User: The target is a bacterial SnoaL-like domain-containing protein: MDIKAYWQAVLRQDTPAIREYFWEDAYICWHNTDERFTVEEFIRANCEYPGQWDGEVKRLVQDGDQIAVAVRVWTEDGASSFHAVSFLTVRQGKICAIDEYWGEDGEPPQWRKEKQIGTPIGAGYGDEK

The starting antibody Fv, with its heavy chain (HC) and light chain (LC) each numbered sequentially, is: VH: QVQLQESGPGLVKPSETLSLTCTVSGFSVSDYDLHWVRQAPGKGLEWLGVIDLLGNTEYNTPFTSRLTISVDTSKNQFSLKLSSVTAADTAVYYCARSRLTYLDHWGQGTLVTVSS VL: EIVLTQSPDFQSVTPKEKVTITCRASQSVSNSFHWYQQKPDQSPKLLIKHADRLHSGIPSRFSGSGSGTDFTLTINSLEAEDAATYYCQQGFNNPWTFGQGTKLEIK

The predicted pose of the binder on its target:
Amino acid sequence: MDIKAYWQAVLRQDTPAIREYFWEDAYICWHNTDERFTVEEFIRANCEYPGQWDGEVKRLVQDGDQIAVAVRVWTEDGASSFHAVSFLTVRQGKICAIDEYWGEDGEPPQWRKEKQIGTPIGAGYGDEK
Amino acid sequence: QVQLQESGPGLVKPSETLSLTCTVSGFSVSDYDLHWVRQAPGKGLEWLGVIDLLGNTEYNTPFTSRLTISVDTSKNQFSLKLSSVTAADTAVYYCARSRLTYLDHWGQGTLVTVSS
Amino acid sequence: EIVLTQSPDFQSVTPKEKVTITCRASQSVSNSFHWYQQKPDQSPKLLIKHADRLHSGIPSRFSGSGSGTDFTLTINSLEAEDAATYYCQQGFNNPWTFGQGTKLEIK
């Protein structure tokens, strides 16, 4: 299964392409909002969401039929940015289950900034600036 | 900012191995898919292959027996080795990184001439 | 392998004119299709991503359209600095492929 092609389809909100990645009886869970979707419900949740989205895979781990992927996604106008982690169970090249965790990108809370706890992830060599 | 820079010998003898290194800054080689693309003089762009986040490689069909792409995370570098070169392998070689399906940053390119 | 065929191979154009370059894929590539500009002695530069989205920092006179198999790059009101070779690229299937290139010269 090609994870980057799958995420491309998700980000472009390409309904027919997304459907081809799933078994018909697959399910998708968004644990940050306590939601479970059928494939068609997931497609609606994704493809009816507003904005023009782009993204990148930040980390990928695969062990047999289990895939864990971390992605960063954002709107082209820069108004929204998220990180998500997905755990996919794949069978015979198609997705049968997803457990997914979403977090909106933002500033550290003020109390950590005031105490100078932590540094930017990109400091020293890191991500695009 | 994000930068990629190719390095290696500019002249390689026929039948020997072409070896190039791409040194990157502004990102970690372990966080992106990393590509090699070449361009023969006066010709178009030819995709050679990729090494993905898992360390798996995929090579363009003509190169599957001759091409090796590898990564050195400790030096923040990735490399190309192309064995058994001929004059047809004379080209400018580019390293690049991808976001999903497109190449958003490219090195400046390095000319490698295959000649006796 | 997905073959990308550009048209034309070469075009000599007058400044301020509209230029259209086409690229046809041998099978559908959905929107995993992109355009690059390469000026002489320079590396390629991403111009249009996802068929119709302008890359950051690229002038608005460039636009892209199409999906599936037929794609178009348009340069509205051509400028002298747009003299370059333009390549289409698909990332839908490995191996990734480029079109053969379209060279634009300014009269």
């Amino acid at each position: 299964m090609d994870i980057k092609a799958y995420w491309q389809a998700v980000l472009r909100q390409d309904t027919p392409a997304i459907r081809e990645y799933f078994w018909e009886d697959a399910y998708i869970c968004w644990h940050n909002t306590d939601e479970r979707f059928t494939v068609e419900e997931f497609i609606r949740a994704n493809c009816e969401y507003p904005g023009q989205w782009d993204g990148e895979v930040k980390r990928l781990v695969q062990d047999g039929d289990q895939i864990a992927v971390a992605v960063r996604v954002w709107t082209e106008d820069g108004a929204s940015s998220f990180h998500a982690v997905s755990f996919l169970t794949v069978r015979q090249g198609k997705i049968c289950a997803i457990d997914e965790y979403w977090g909106e990108d933002g500033e550290p809370p003020q109390w950590r900034k005031e105490k100078q706890i932590g540094t930017p992830i990109g400091a020293g060599y890191g991500d695009e600036k | 900012q994000v930068q990629l820079q190719e390095s290696g010998p500019g002249l390689v003898k026929p039948s020997e191995t072409l070896s190039l290194t791409c040194t990157v800054s502004g990102f970690s080689v372990s966080d992106y898919d990393l590509h090699w693309v070449r361009q023969a003089p006066g010709k178009g762009l030819e995709w050679l292959g990729v090494i993905d986040l898992l360390g798996n490689t995929e090579y363009n069909t003509p190169f599957t027996s001759r091409l090796t792409i590898s990564v050195d995370t400790s030096k923040n570098q990735f490399s190309l080795k192309l064995s058994s070169v001929t004059a047809a392998d004379t080209a400018v070689y580019y390293c690049a990184r991808s976001r999903l399906t497109y190449l958003d940053h490219w090195g400046q390119g390095t000319l490698v001439t295959v000649s006796s | 392998e997905i073959v990308l065929t550009q048209s034309p191979d070469f075009q000599s154009v007058t400044p301020k004119e509209k230029v259209t370059i086409t690229c046809r894929a041998s099978q559908s590539v959905s929107n995993s299709f992109h355009w690059y500009q390469q000026k002489p002695d320079q590396s390629p530069k991403l111009l249009i991503k996802h068929a119709d989205r302008l890359h950051s920092g690229i002038p608005s006179r460039f636009s892209g359209s199409g999906s599936g198999t037929d794609f178009t790059l348009t340069i509205n009101s051509l400028e002298a600095e747009d003299a370059a070779t333009y390549y289409c690229q698909q990332g839908f299937n490995n191996p990734w492929t480029f079109g053969q290139g379209t060279k634009l010269e300014i009269k």

Reply: Every structure and every shift in binding described here is a prediction, and none comes from a measurement.

User: What does HC G26M + HC D31N do?

Reply: The prediction is about level with the starting design, which stays as the template for further changes. In CDR-H1, methionine rests against target Y125, which glycine only grazes, while HC 31 stays at the fringe of target V57 and K58 as either residue. The added contact brings no evident gain.

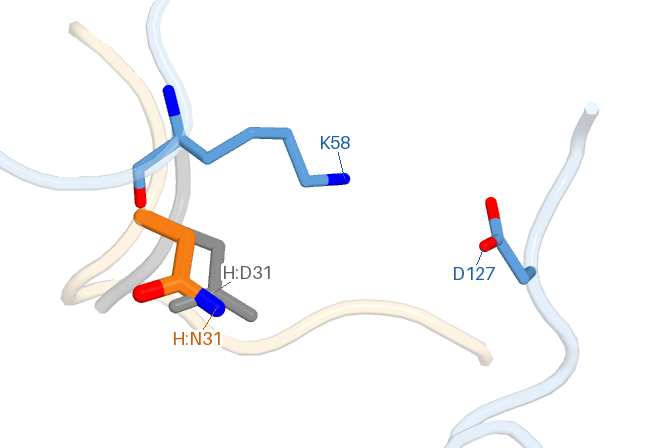
HC D31N is shown near target K58 and D127, with the old side chain gray, the new one orange and the target's residues blue. Only one of the repeated predictions is pictured each time, with dashes for its possible hydrogen bonds; a bond that most other predictions lack is treated as absent in the text.

User: How about HC R97K + LC S32L?

Reply: This candidate comes out far behind in the prediction. In the template, HC R97 in CDR-H3 has no lasting contact with the target, and LC S32 in CDR-L1 just brushes target Q8. The candidate cannot be placed reliably, so its contacts are unknown. Leucine may crowd the helix carrying Q8, but either change could be responsible.

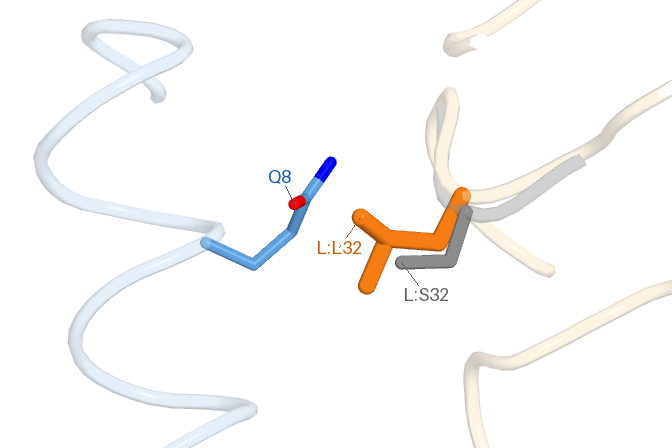
LC S32L is overlaid on the template's pose beside target Q8.

User: And HC L100H + LC S30I?

Reply: That pair is expected to hurt badly, and it yields no dependable binding arrangement. HC L100 in CDR-H3 lies against target K4, Q8 and G55, whereas LC S30 hardly reaches target D14. Putting a polar ring in place of a well-packed leucine seems the likelier cause, though the changes are not separated.

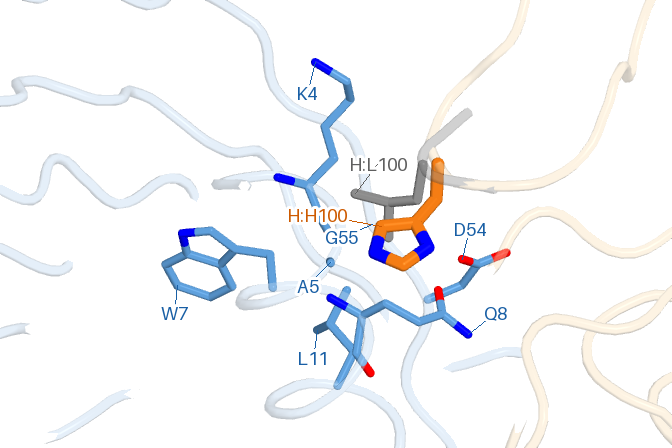
HC L100H is overlaid on the template's pose among target K4, W7, Q8 and G55.

User: What happens with LC N31S alone?

Reply: It comes out ahead in the prediction and becomes the template. Asparagine in this CDR-L1 position hydrogen-bonds to target Q8 and leans on target R12. Serine keeps the R12 contact and makes a backbone hydrogen bond with Q8, while HC L53 loses touch with target R59. The shorter side chain may let the loop settle more comfortably against the helix.

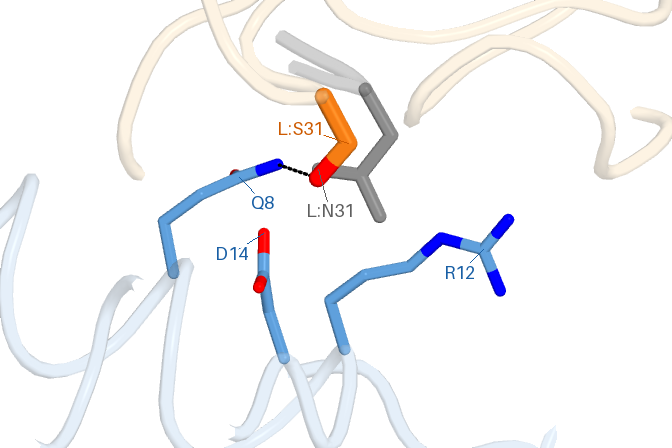
LC N31S is shown with target Q8, R12 and D14.

User: How does HC D33P + LC K49H fare?

Reply: It falls far behind in the prediction, with no trustworthy placement. In the template, HC D33 forms a salt bridge with target K4, and the framework residue LC K49 bridges to target D54 and E76. Neither proline nor a mostly neutral histidine supplies those charges, which plausibly explains the loss.

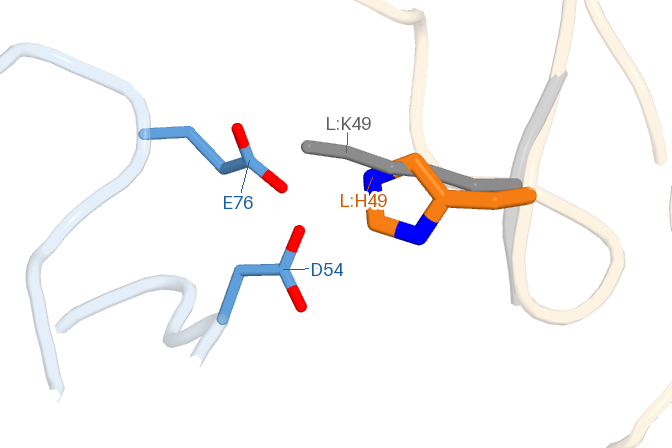
LC K49H is overlaid on the template's pose near target D54 and E76.

User: What about HC D31K + LC S32A?

Reply: Together they are expected to help, and both enter the template. HC 31 remains peripheral, now skimming target V57 and E128 instead of V57 and K58. LC A32 packs against target Q8, which serine only brushes. LC H50 also gains contact with target R12, while HC D33 and HC L100 stop packing against target K4. Lysine may suit the nearby glutamate, and a methyl group may fit the helix, but their shares are unknown.

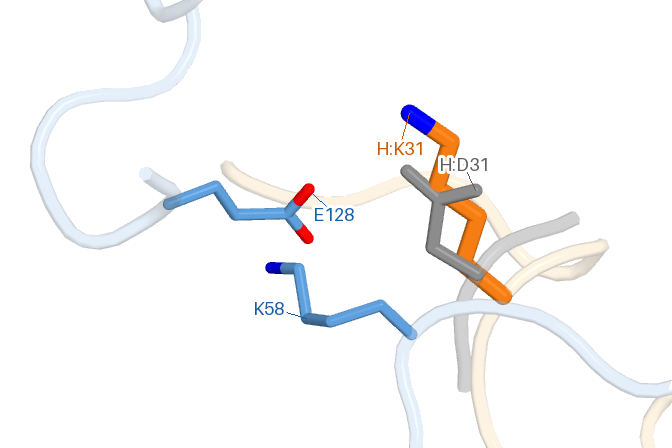
HC D31K is shown with target K58 and E128.

User: What comes of LC S30T + LC H50Y?

Reply: The candidate comes out ahead in the prediction and is the new template. LC 30 gives up the hydrogen bond it now has with target D14 for glancing contacts with Q8, D14 and A17. In CDR-L2, tyrosine keeps histidine's packing against target Q8, R12 and D54 and its bond to D54, but not its bond to Q8. HC T101 and LC S31 also lose bonds to Q8, while HC L100 gains contact with target K4 and W7. Better packing may outweigh the lost bonds.

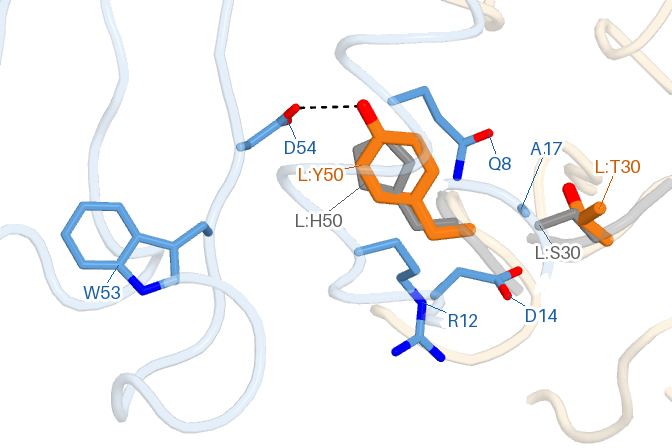
LC H50Y and LC S30T are shown with target Q8, R12, D14, A17 and D54.

User: And HC R97N + HC T101E?

Reply: These CDR-H3 changes are expected to hurt greatly, and no reliable complex emerges. In the template, HC R97 pairs with target D127 and HC T101 sits against target Q8. Asparagine cannot keep that salt bridge, and glutamate brings length and charge to a packing site. Either could be costly.

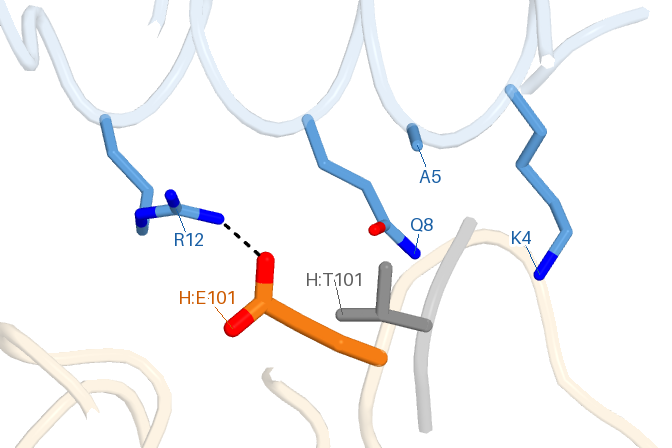
HC T101E is shown with target K4, A5, Q8 and R12.

User: Where does HC L54N + LC S31R land?

Reply: It lands far behind in the prediction, and its position on the target is uncertain. The template's HC L54, in CDR-H2, touches target L60 and V61, while LC S31 touches target R12. The pair removes a hydrophobic side chain and puts a bulky positive one near a target arginine. This candidate alone cannot show which matters.

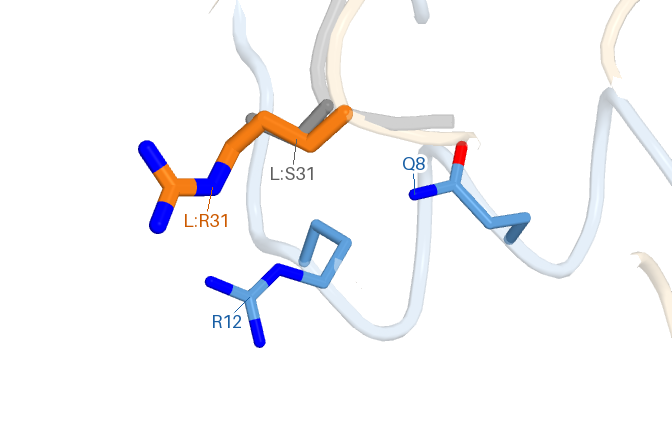
LC S31R is shown with target Q8 and R12.

User: What does HC D33E + LC Y50N do?

Reply: It is expected to make little difference, so the template stands. Glutamate preserves the salt bridge to target K4 and adds packing there. Asparagine loses the ring's packing and its bond to target D54, but hydrogen-bonds to target Q8 and makes a backbone bond with target R12. The gains and losses may cancel.

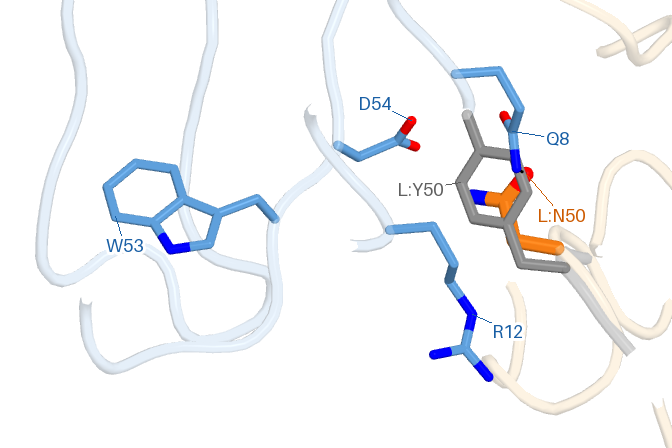
LC Y50N is shown with target Q8, R12, W53 and D54.

User: And HC L54N by itself?

Reply: This change is expected to help, and it is carried forward. Leucine's packing against target L60 and V61 gives way to a hydrogen bond with the L60 backbone, suggesting that this stretch of strand suits a polar partner. The result also points to LC S31R as the likely problem when the two are combined.

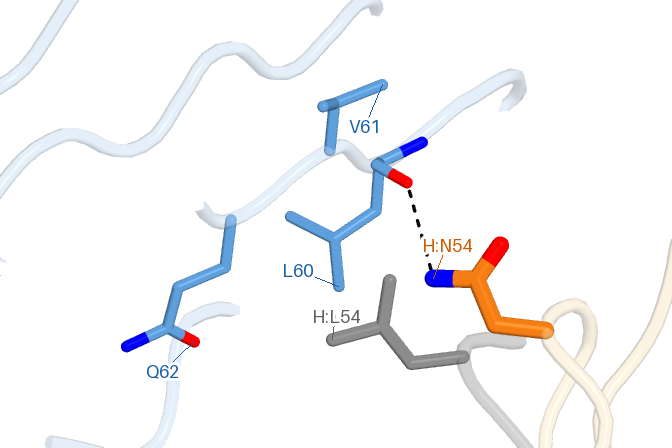
HC L54N is shown with target L60, V61 and Q62.

User: How about LC Y50H + LC F92K?

Reply: The pair comes out ahead in the prediction and joins the template. Histidine regains the hydrogen bond to target Q8 and keeps those to D54 and R12, though it no longer packs against D54. LC 92, in CDR-L3, only skirts target D2, A5 and Y21 before and after. Elsewhere, HC R99 gains a salt bridge to target E128 as HC R97 loses its bridge to target D127. Since the opposite swap at LC 50 is also part of a favorable pair, histidine cannot simply be credited.

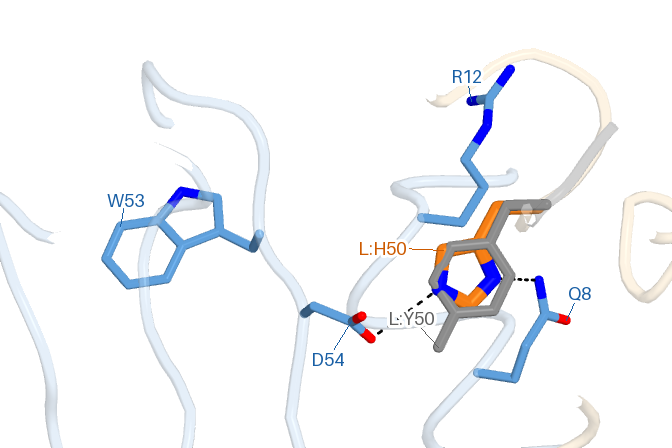
LC Y50H is shown with target Q8, R12, W53 and D54.

User: What happens with HC R99V + LC D52Y?

Reply: It is expected to hurt severely, leaving no convincing placement. The template's HC R99 lies against target E56 and W74 and forms salt bridges with E56 and E128, while LC D52 pairs with target R12. Both replacements remove a complementary charge, so both may contribute.

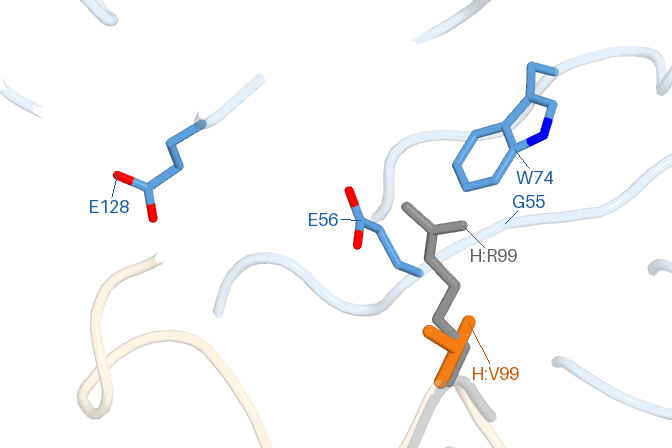
HC R99V is shown with target G55, E56, W74 and E128.

User: How does LC R53I fare?

Reply: It comes out far behind in the prediction. This CDR-L2 arginine rests on target Q52 and hydrogen-bonds to the target W53 backbone, despite the like charge of target R12 nearby. Isoleucine instead touches target R12 and E76, and LC S31 loses its bonds to target D14. Arginine's reach and hydrogen bonding appear to be worth more than relief from repulsion.

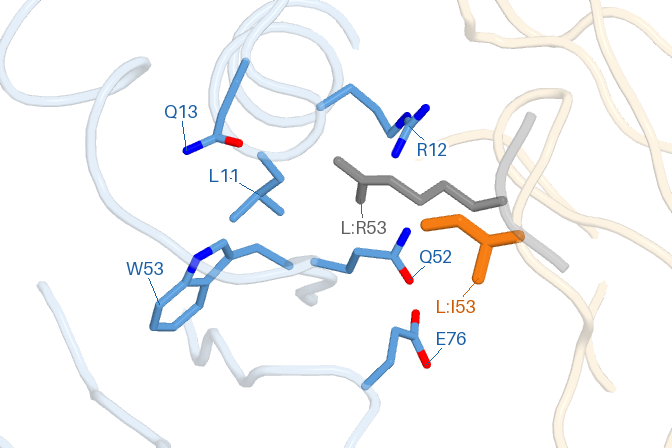
LC R53I is shown with target R12, Q52, W53 and E76.

User: What about HC D33Q?

Reply: Glutamine is expected to hurt a great deal. It packs against target K4 and hydrogen-bonds to it, but the salt bridge is gone. HC Y32 also lets go of target E56, and new bonds to target D127 and E128 apparently do not compensate. With glutamate tolerated here in an earlier pair, the negative charge looks like the important feature.

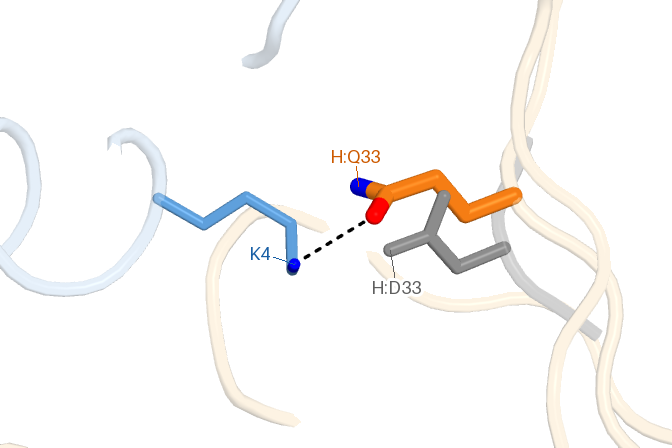
HC D33Q is shown with target K4.

User: And LC R53G?

Reply: In the prediction, this candidate is far behind the template. Glycine makes no stable contact, giving up arginine's hold on target Q52 and W53, and HC L100 loses its packing against target W7 and Q8. As with isoleucine, removing the charge near target R12 does not seem to repay the lost interactions.

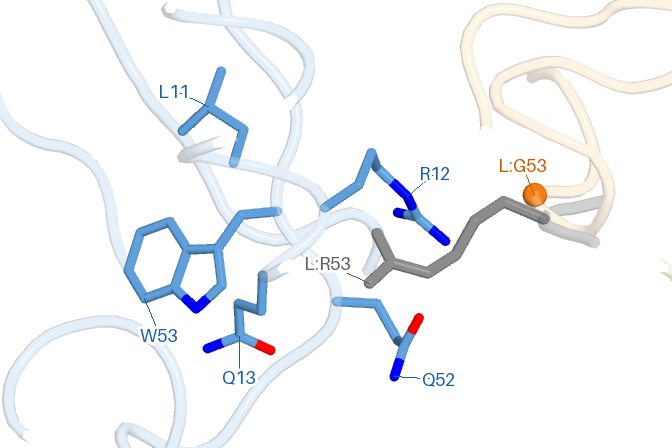
LC R53G is shown with target R12, Q52 and W53.

User: What does HC K31Y + LC A32Y do?

Reply: The combination is expected to hurt heavily. HC 31 stays at the margin, near target V57. LC Y32 packs against target A5 and Q8 and bonds to the A5 backbone, where alanine now only grazes Q8. However, HC L100, HC T101 and LC T30 lose their contacts with target W7, A5 and A17, respectively. The large ring may push its neighbors off the helices, though it is not tested alone.

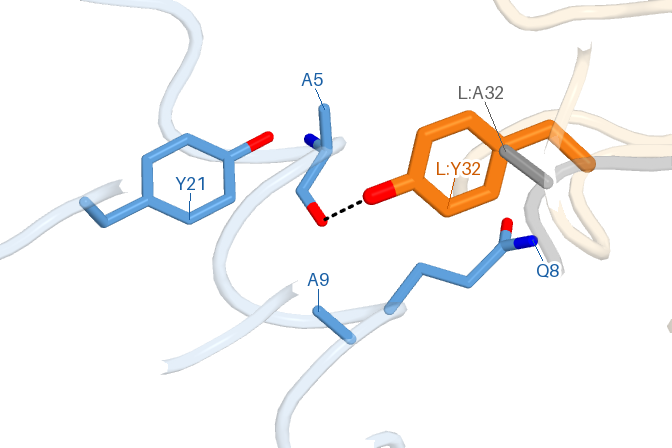
LC A32Y is shown with target A5, Q8, A9 and Y21.

User: Which design is best overall?

Reply: The template that emerges from LC Y50H + LC F92K is best, and it comes out far ahead of the start in the prediction. It carries HC D31K + HC L54N + LC S30T + LC N31S + LC S32A + LC F92K, with LC 50 back at histidine, and its interface is modelled with confidence.

Its sequence is: VH: QVQLQESGPGLVKPSETLSLTCTVSGFSVSKYDLHWVRQAPGKGLEWLGVIDLNGNTEYNTPFTSRLTISVDTSKNQFSLKLSSVTAADTAVYYCARSRLTYLDHWGQGTLVTVSS VL: EIVLTQSPDFQSVTPKEKVTITCRASQSVTSAFHWYQQKPDQSPKLLIKHADRLHSGIPSRFSGSGSGTDFTLTINSLEAEDAATYYCQQGKNNPWTFGQGTKLEIK

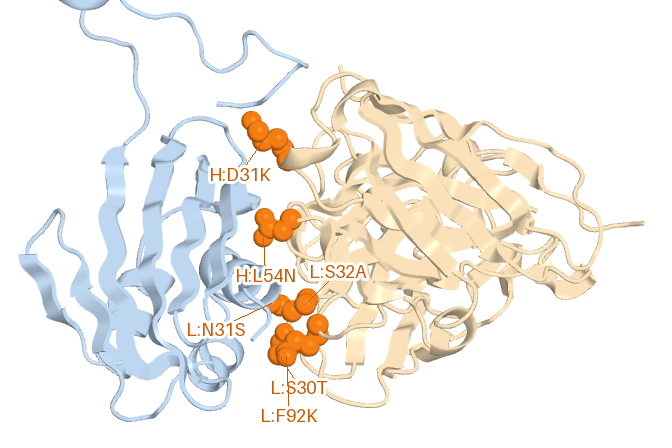
The whole final complex is shown with the target pale blue, the binder pale orange and the side chains that differ from the start as orange spheres.

User: What does this target want from a binder?

Reply: The predictions favor complementary charges and hydrogen bonds to the target's backbone. Single changes give the clearest evidence: an acid at HC 33 for target K4, arginine at LC 53 for target Q52 and W53, asparagine at HC 54 for target L60, and a small serine at LC 31 beside target Q8.

Paired changes suggest, less directly, keeping HC R99 for target E56, W74 and E128, LC K49 for target D54 and E76, LC D52 for target R12, and the hydrophobic HC L100 against target W7, Q8 and G55. HC Y32 and HC Y102 bond to target E56 and D54, respectively, but are never varied. LC 50 appears to accept several hydrogen-bonding side chains.

The predictions argue against neutralizing those salt bridges or replacing LC R53 with a residue that cannot make its side-chain bond. They also favor compact residues at LC 31, LC 32 and HC 101, since candidates with bulky or charged side chains there, facing the target's Q8 helix, fall far behind.